The target is UPF0235 protein A3I40_04020 from the Parcubacteria group.

Target sequence: MKISVKVRTGAREEGVEEIDDNSFLVRVKAEPIDDKANKALLRVLARYFQVTPSVIKIIHGRSSKHKLIDVPLDNGQL

Starting nanobody: QVQLVESGGGLVQAEGSLRLSCLVSGDVKYVISAGWYRQAPGKQREFVARIPNYRPPEYADSVRGRFTISKDNSKKTLYLQMGSLQPEDTAVYYCRLDSSGPYWGQGTQVTVSS

Every structure and binding outcome here comes from computation, not experiment.

Scoring the first candidate, Ala34→Trp in CDR1, suggests poorer binding. The alanine only grazes target Leu78, and with tryptophan the nanobody cannot be placed reliably. There is probably too little room for an indole, and the starting design remains the incumbent.

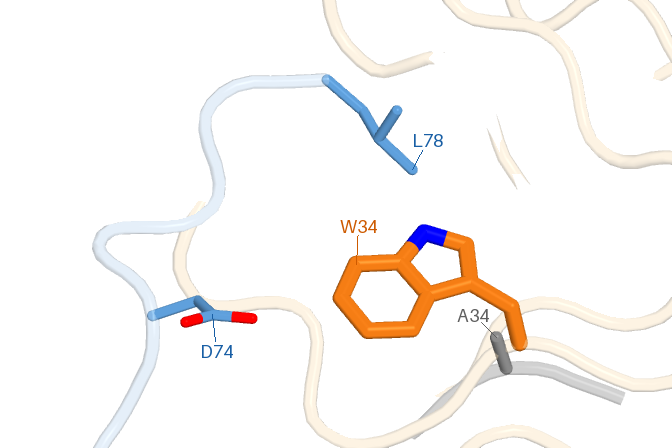
Ala34→Trp, with the old side chain gray, the new one orange and target Asp74 and Leu78 blue. Only one of the repeated predictions is pictured each time, with dashes for its possible hydrogen bonds; the text follows the consensus of the predictions, so the two can differ.

Tyr54→Thr in CDR2 yields a binder predicted to grip more firmly than the incumbent. Tyrosine lies against target Val51 and Val55, whereas threonine keeps only Val51. The smaller residue may let the binder settle differently, since its Ser33 now hydrogen-bonds to target Gln50 and its Lys76 to the backbone of target Leu78. The mutation is kept.

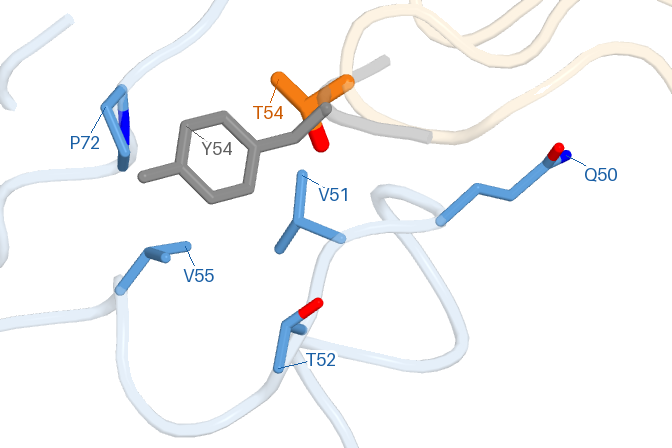
Tyr54→Thr beside target Gln50, Val51 and Val55.

With Arg50→Ile/Ser100→Asp, in CDR2 and CDR3, predicted binding suffers. Before and after, these positions merely brush target Gln50 and Glu18, respectively. CDR2 even gains contacts nearby, so the contacts do not explain the loss. Both mutations are dropped.

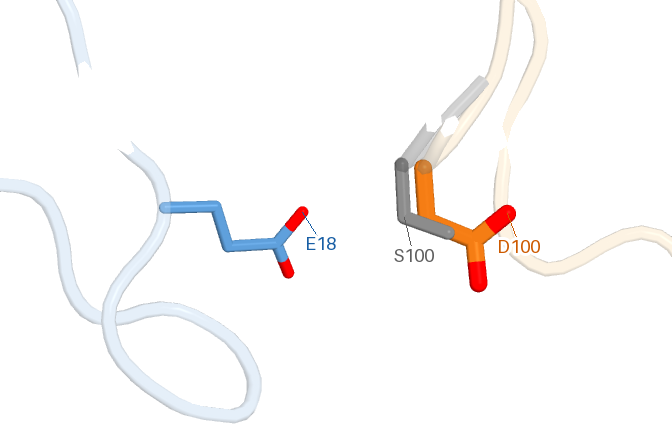
Ser100→Asp near target Glu18.

Evaluating Ala34→Thr/Asn53→Pro suggests better binding, and this candidate becomes the incumbent. Thr34 has no consistent partner, but in CDR2, where asparagine touched only target Leu73, proline also reaches Gln50 and Val51. Binder Tyr30 gains a hydrogen bond to target Tyr48. Proline may both add packing and stiffen the loop, though neither mutation is tested alone.

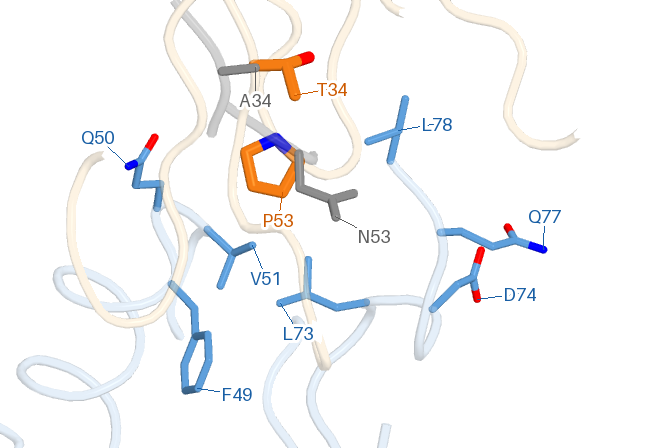
Ala34→Thr/Asn53→Pro with target Gln50, Val51, Leu73 and Leu78.

Tyr30→Lys/Ser100→Asp gives a candidate expected to hold far less firmly, with no dependable pose. In CDR1, Tyr30 had nestled against target Met1, Phe24 and Phe49 while hydrogen-bonding to Glu18 and Tyr48. Lysine seems a poor match for that largely nonpolar patch, although Asp100 may share the blame.

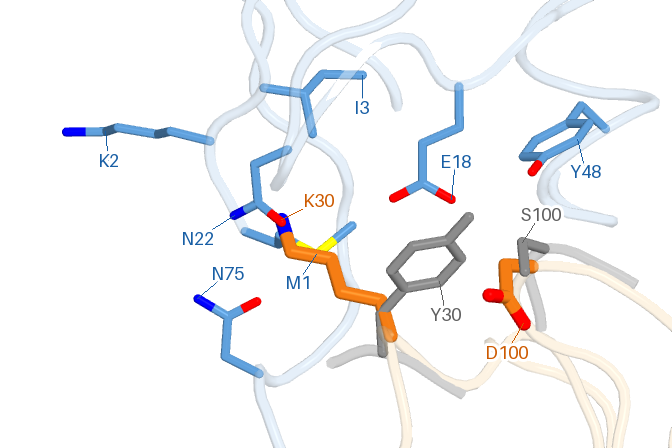
Tyr30→Lys/Ser100→Asp laid onto the earlier pose, near target Met1, Glu18 and Tyr48.

As for Val31→Pro/Asp98→Asn, computed binding falls sharply and no clear placement emerges. In the incumbent, Val31 of CDR1 rests on target Gln77 and Leu78, and Asp98 of CDR3 hydrogen-bonds to target Gln50. Proline could distort CDR1, or the neutral amide could weaken that bond, and the two effects cannot be separated.

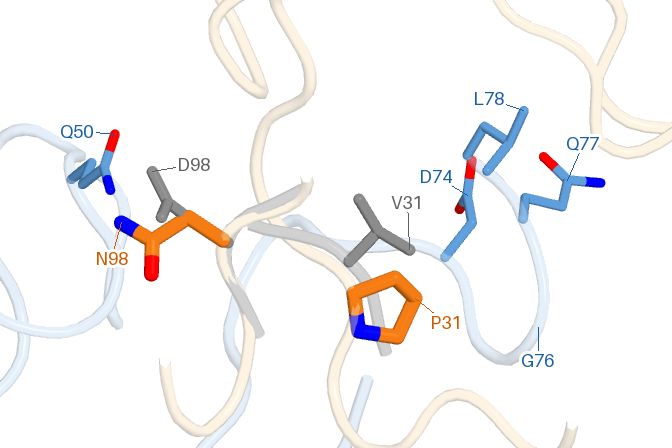
Val31→Pro/Asp98→Asn laid onto the earlier pose, with target Gln50, Gln77 and Leu78.

Modelling Val28→Leu/Ile32→Val, both in CDR1, points to poorer binding. Leu28 turns a glancing contact with target Gly76 into packing and a backbone hydrogen bond. Val32, however, keeps target Phe49 and Gln50 without reaching Tyr48 as isoleucine did, and binder Ser33 loses its bond to Gln50. Those losses plausibly outweigh the gains.

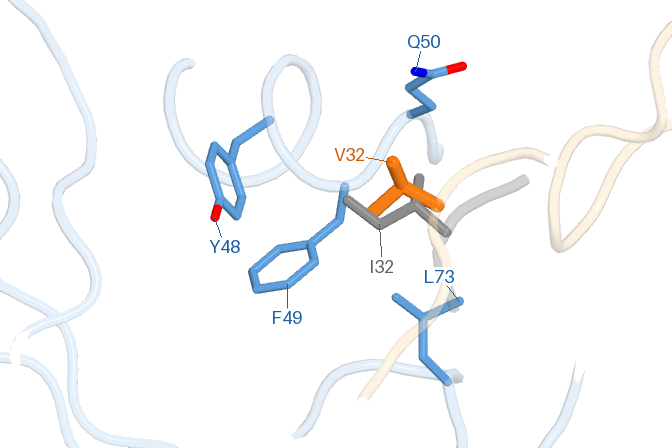
Ile32→Val against target Tyr48, Phe49 and Gln50.

Tyr30→Phe yields a binder predicted to grip about as firmly as the incumbent. The ring still sits against target Met1, Phe24 and Phe49, while the hydrogen bonds to Glu18 and Tyr48 disappear. This suggests that the ring does most of the work and the hydroxyl adds little. The incumbent keeps its tyrosine.

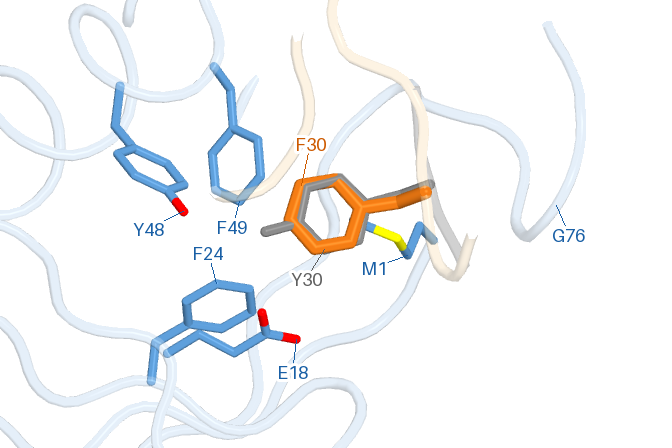
Tyr30→Phe among target Met1, Glu18, Phe24, Tyr48 and Phe49.

With Arg55→Gly in CDR2, predicted binding improves, and the mutation is carried forward. Arginine bonded to the backbone of target Gln50, whereas glycine uses its own backbone to bond to target Asn75. Binder Ile51 and Pro52 also engage Asn75, and Pro53 trades packing on target Leu73 for a backbone hydrogen bond with Asp74. Glycine's small size or torsional freedom probably lets CDR2 lie along the target's C-terminal tail.

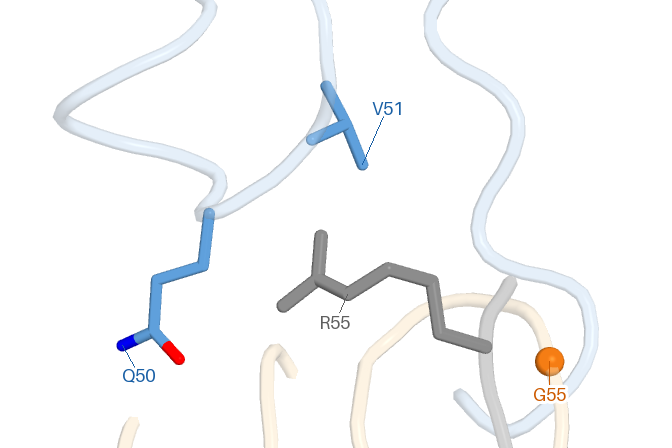
Arg55→Gly near target Gln50 and Val51.

Scoring Thr54→Tyr/Gly55→Arg, which restores two starting residues, suggests much poorer binding. Position 54 moves from target Asp74 to Pro72, and arginine returns to the backbone of target Gln50. Binder positions 51, 52 and 55 lose their contacts with target Asn75, which supports the idea that this arrangement matters.

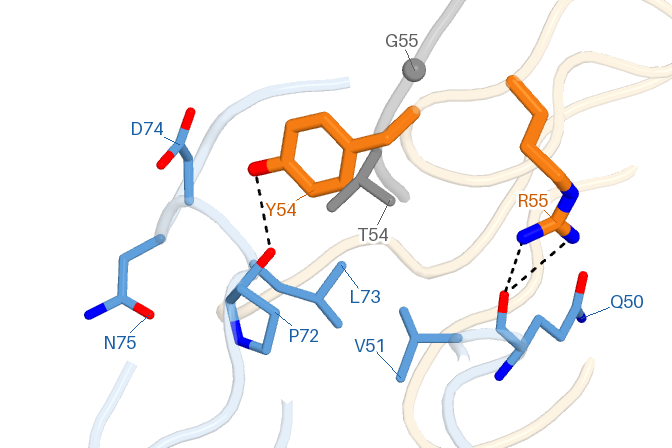
Thr54→Tyr/Gly55→Arg with target Gln50, Pro72, Asp74 and Asn75.

Ser33→Asp/Gly55→Ile produces a candidate with a far weaker modelled grip. In CDR1, aspartate loses serine's hydrogen bond to target Gln50. Isoleucine gives up the bond to target Asn75 and only skims Gln50 and Thr52. Two polar anchors go at once, and either could account for the drop.

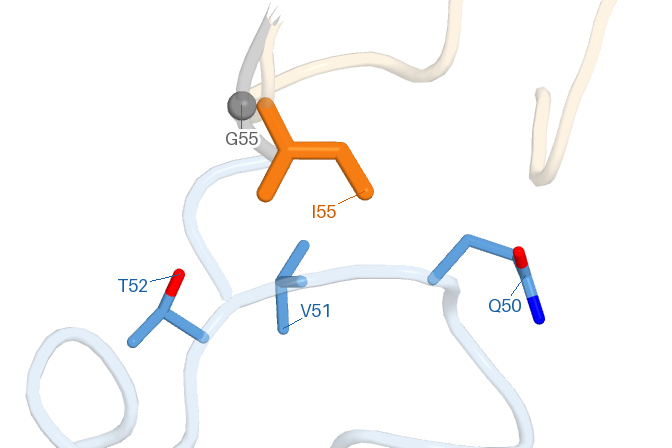
Gly55→Ile near target Gln50, Val51 and Thr52, with the old binder laid onto the new pose.

In the case of Ile32→Tyr/Ser100→Thr, predicted binding suffers badly and the pose becomes uncertain. Ile32 had fitted against target Tyr48, Phe49 and Gln50, while Ser100 hardly reached Glu18 and Tyr48. Crowding by the larger ring is a reasonable guess, but the threonine cannot be excluded.

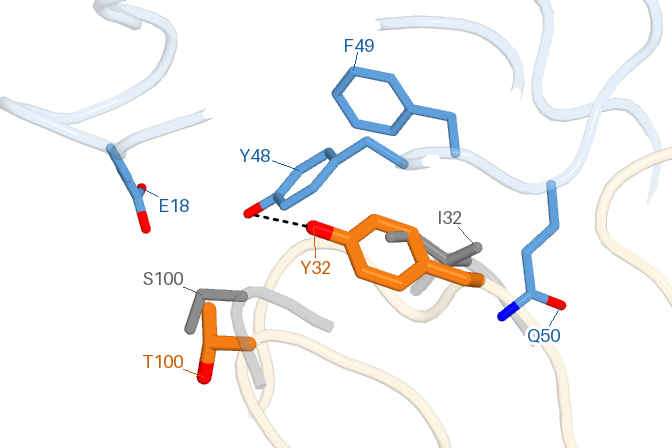
Ile32→Tyr/Ser100→Thr with target Glu18, Tyr48, Phe49 and Gln50.

Assessing Val31→Tyr suggests much poorer binding, again without a trustworthy pose. The incumbent's valine tucks against target Gly76 and Leu78. A bulky aromatic group there would probably displace the target's tail.

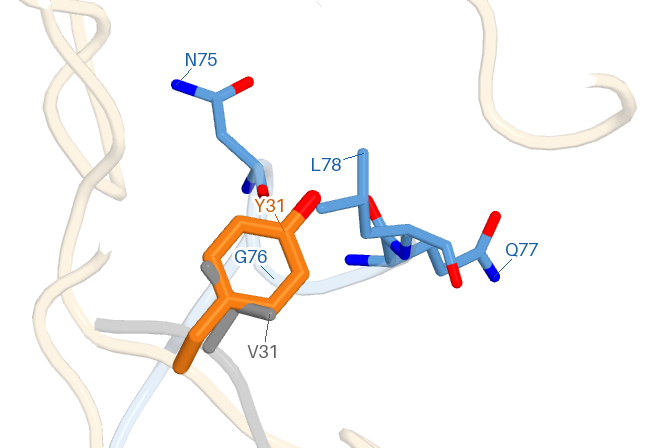
Val31→Tyr laid onto the earlier pose, beside target Asn75 through Leu78.

Gly55→His yields a binder expected to hold less firmly than the incumbent. Histidine finds no lasting partner, and binder positions 51, 52 and 55 again lose their contacts with target Asn75. As a lone mutation, it strengthens the inference that a side chain here interferes with the approach of CDR2 to the tail.

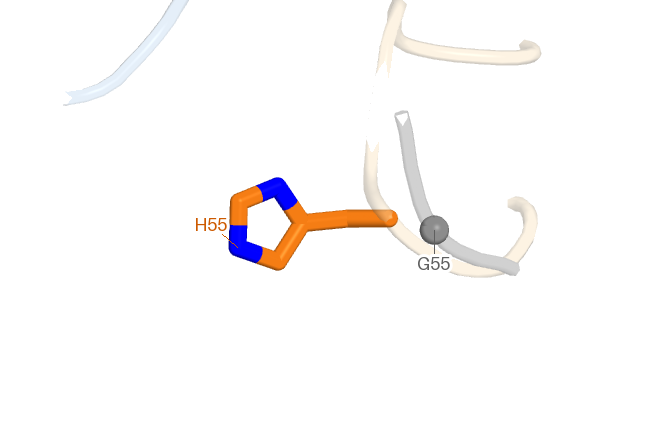
Gly55→His, with no target residue close enough to be drawn.

With Lys29→Arg/Pro57→Thr, computed binding improves, making this candidate the incumbent. In CDR1, arginine keeps lysine's packing and salt bridge with target Asp21, while position 57 in CDR2 has no steady contact either way. Binder Val31 gains target Gln77, and framework Lys71 and Asn73 make new hydrogen bonds to the tail's backbone. The mutated residues' own contacts do not explain the gain, so neither can take the credit.

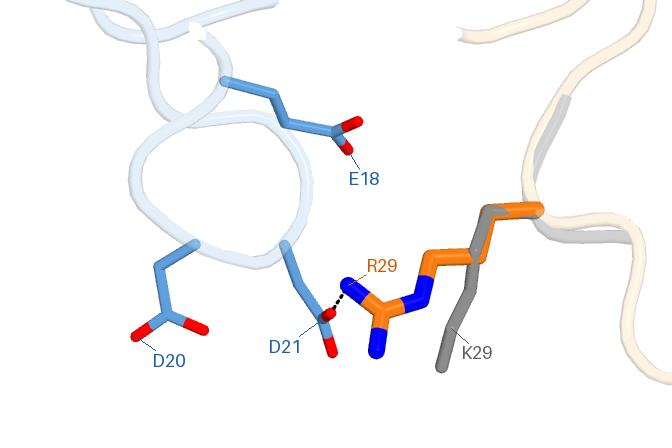
Lys29→Arg beside target Glu18, Asp20 and Asp21.

Modelling Arg50→His indicates much poorer binding. In this incumbent, binder Arg50 hydrogen-bonds to target Gln50, which the shorter histidine scarcely reaches. Binder Ile51 and Pro52 also lose their contacts with target Asn75, so arginine may help position the whole loop.

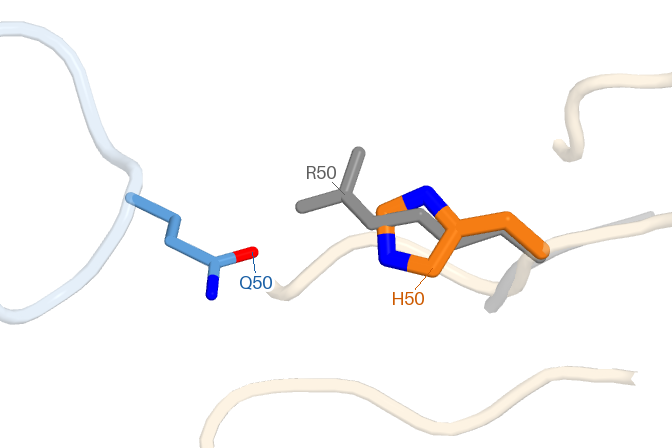
Arg50→His beside target Gln50.

Arg29→Leu/Ser100→Asn gives a binder predicted to grip far less firmly, and no reliable complex is found. Leucine cannot replace arginine's salt bridge to target Asp21. That seems the likelier cause, since Ser100 only grazed target Glu18 and Tyr48, but the mutations come together and both are discarded.

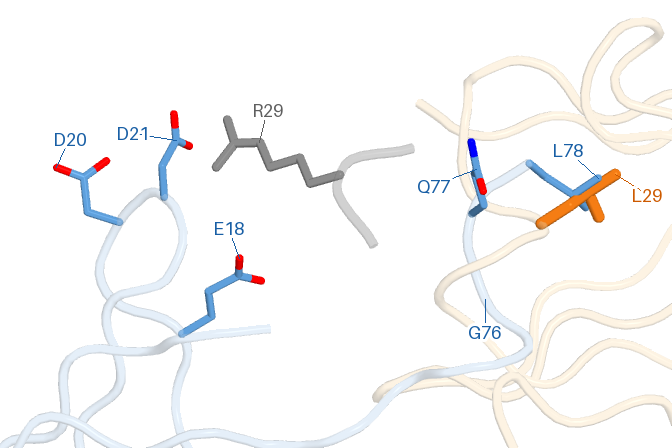
Arg29→Leu laid onto the earlier pose, near target Glu18, Asp20 and Asp21.

The best design overall carries Lys29→Arg/Ala34→Thr/Asn53→Pro/Tyr54→Thr/Arg55→Gly/Pro57→Thr. It is predicted to bind far better than the starting nanobody, through a confidently modelled interface.

Final sequence: QVQLVESGGGLVQAEGSLRLSCLVSGDVRYVISTGWYRQAPGKQREFVARIPPTGPTEYADSVRGRFTISKDNSKKTLYLQMGSLQPEDTAVYYCRLDSSGPYWGQGTQVTVSS

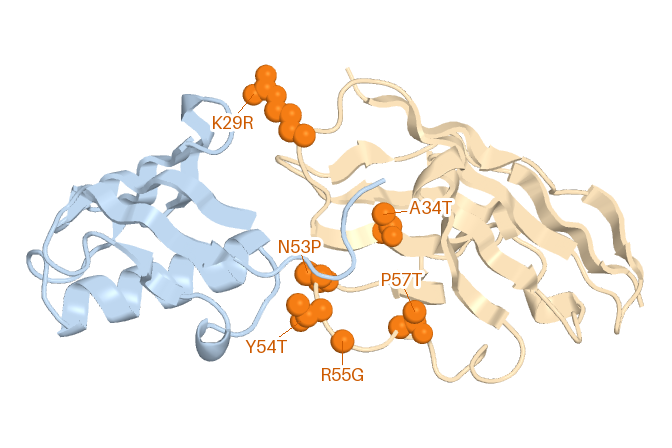
The final complex, with the target pale blue, the binder pale orange and the side chains that differ from the start as orange spheres.

The predictions favor a binder that holds this target mainly through CDR1 and CDR2. In CDR1, that means a positive charge at position 29 facing target Asp21, and an aromatic ring at 30, tyrosine or phenylalanine, against target Met1, Phe24 and Phe49. Moderate aliphatic residues follow, with valine at 31 against the tail and isoleucine at 32 spanning target Tyr48 to Gln50. Target Gln50 is a polar hub, hydrogen-bonded by binder Ser33, Arg50 and Asp98.

In CDR2, the models favor a small residue such as threonine at 54 and glycine at 55, alongside Pro53, with the loop's backbone meeting target Asp74 and Asn75. Framework Lys71, Asn73 and Lys76 add hydrogen bonds to the tail's backbone and pack around target Leu78.

The clearest things to avoid are a bulky ring at 31, histidine in place of the long arginine at 50, and sizeable side chains at 55, along with tryptophan at 34 and tyrosine at 54. Losing the charge at 29 or the ring at 30, resizing 32, and altering Ser33 or Asp98 also look unfavorable, although that evidence comes only from paired mutations. Every candidate that changes Ser100 is predicted to bind worse, but each carries a second mutation, so that position's own preference remains unknown.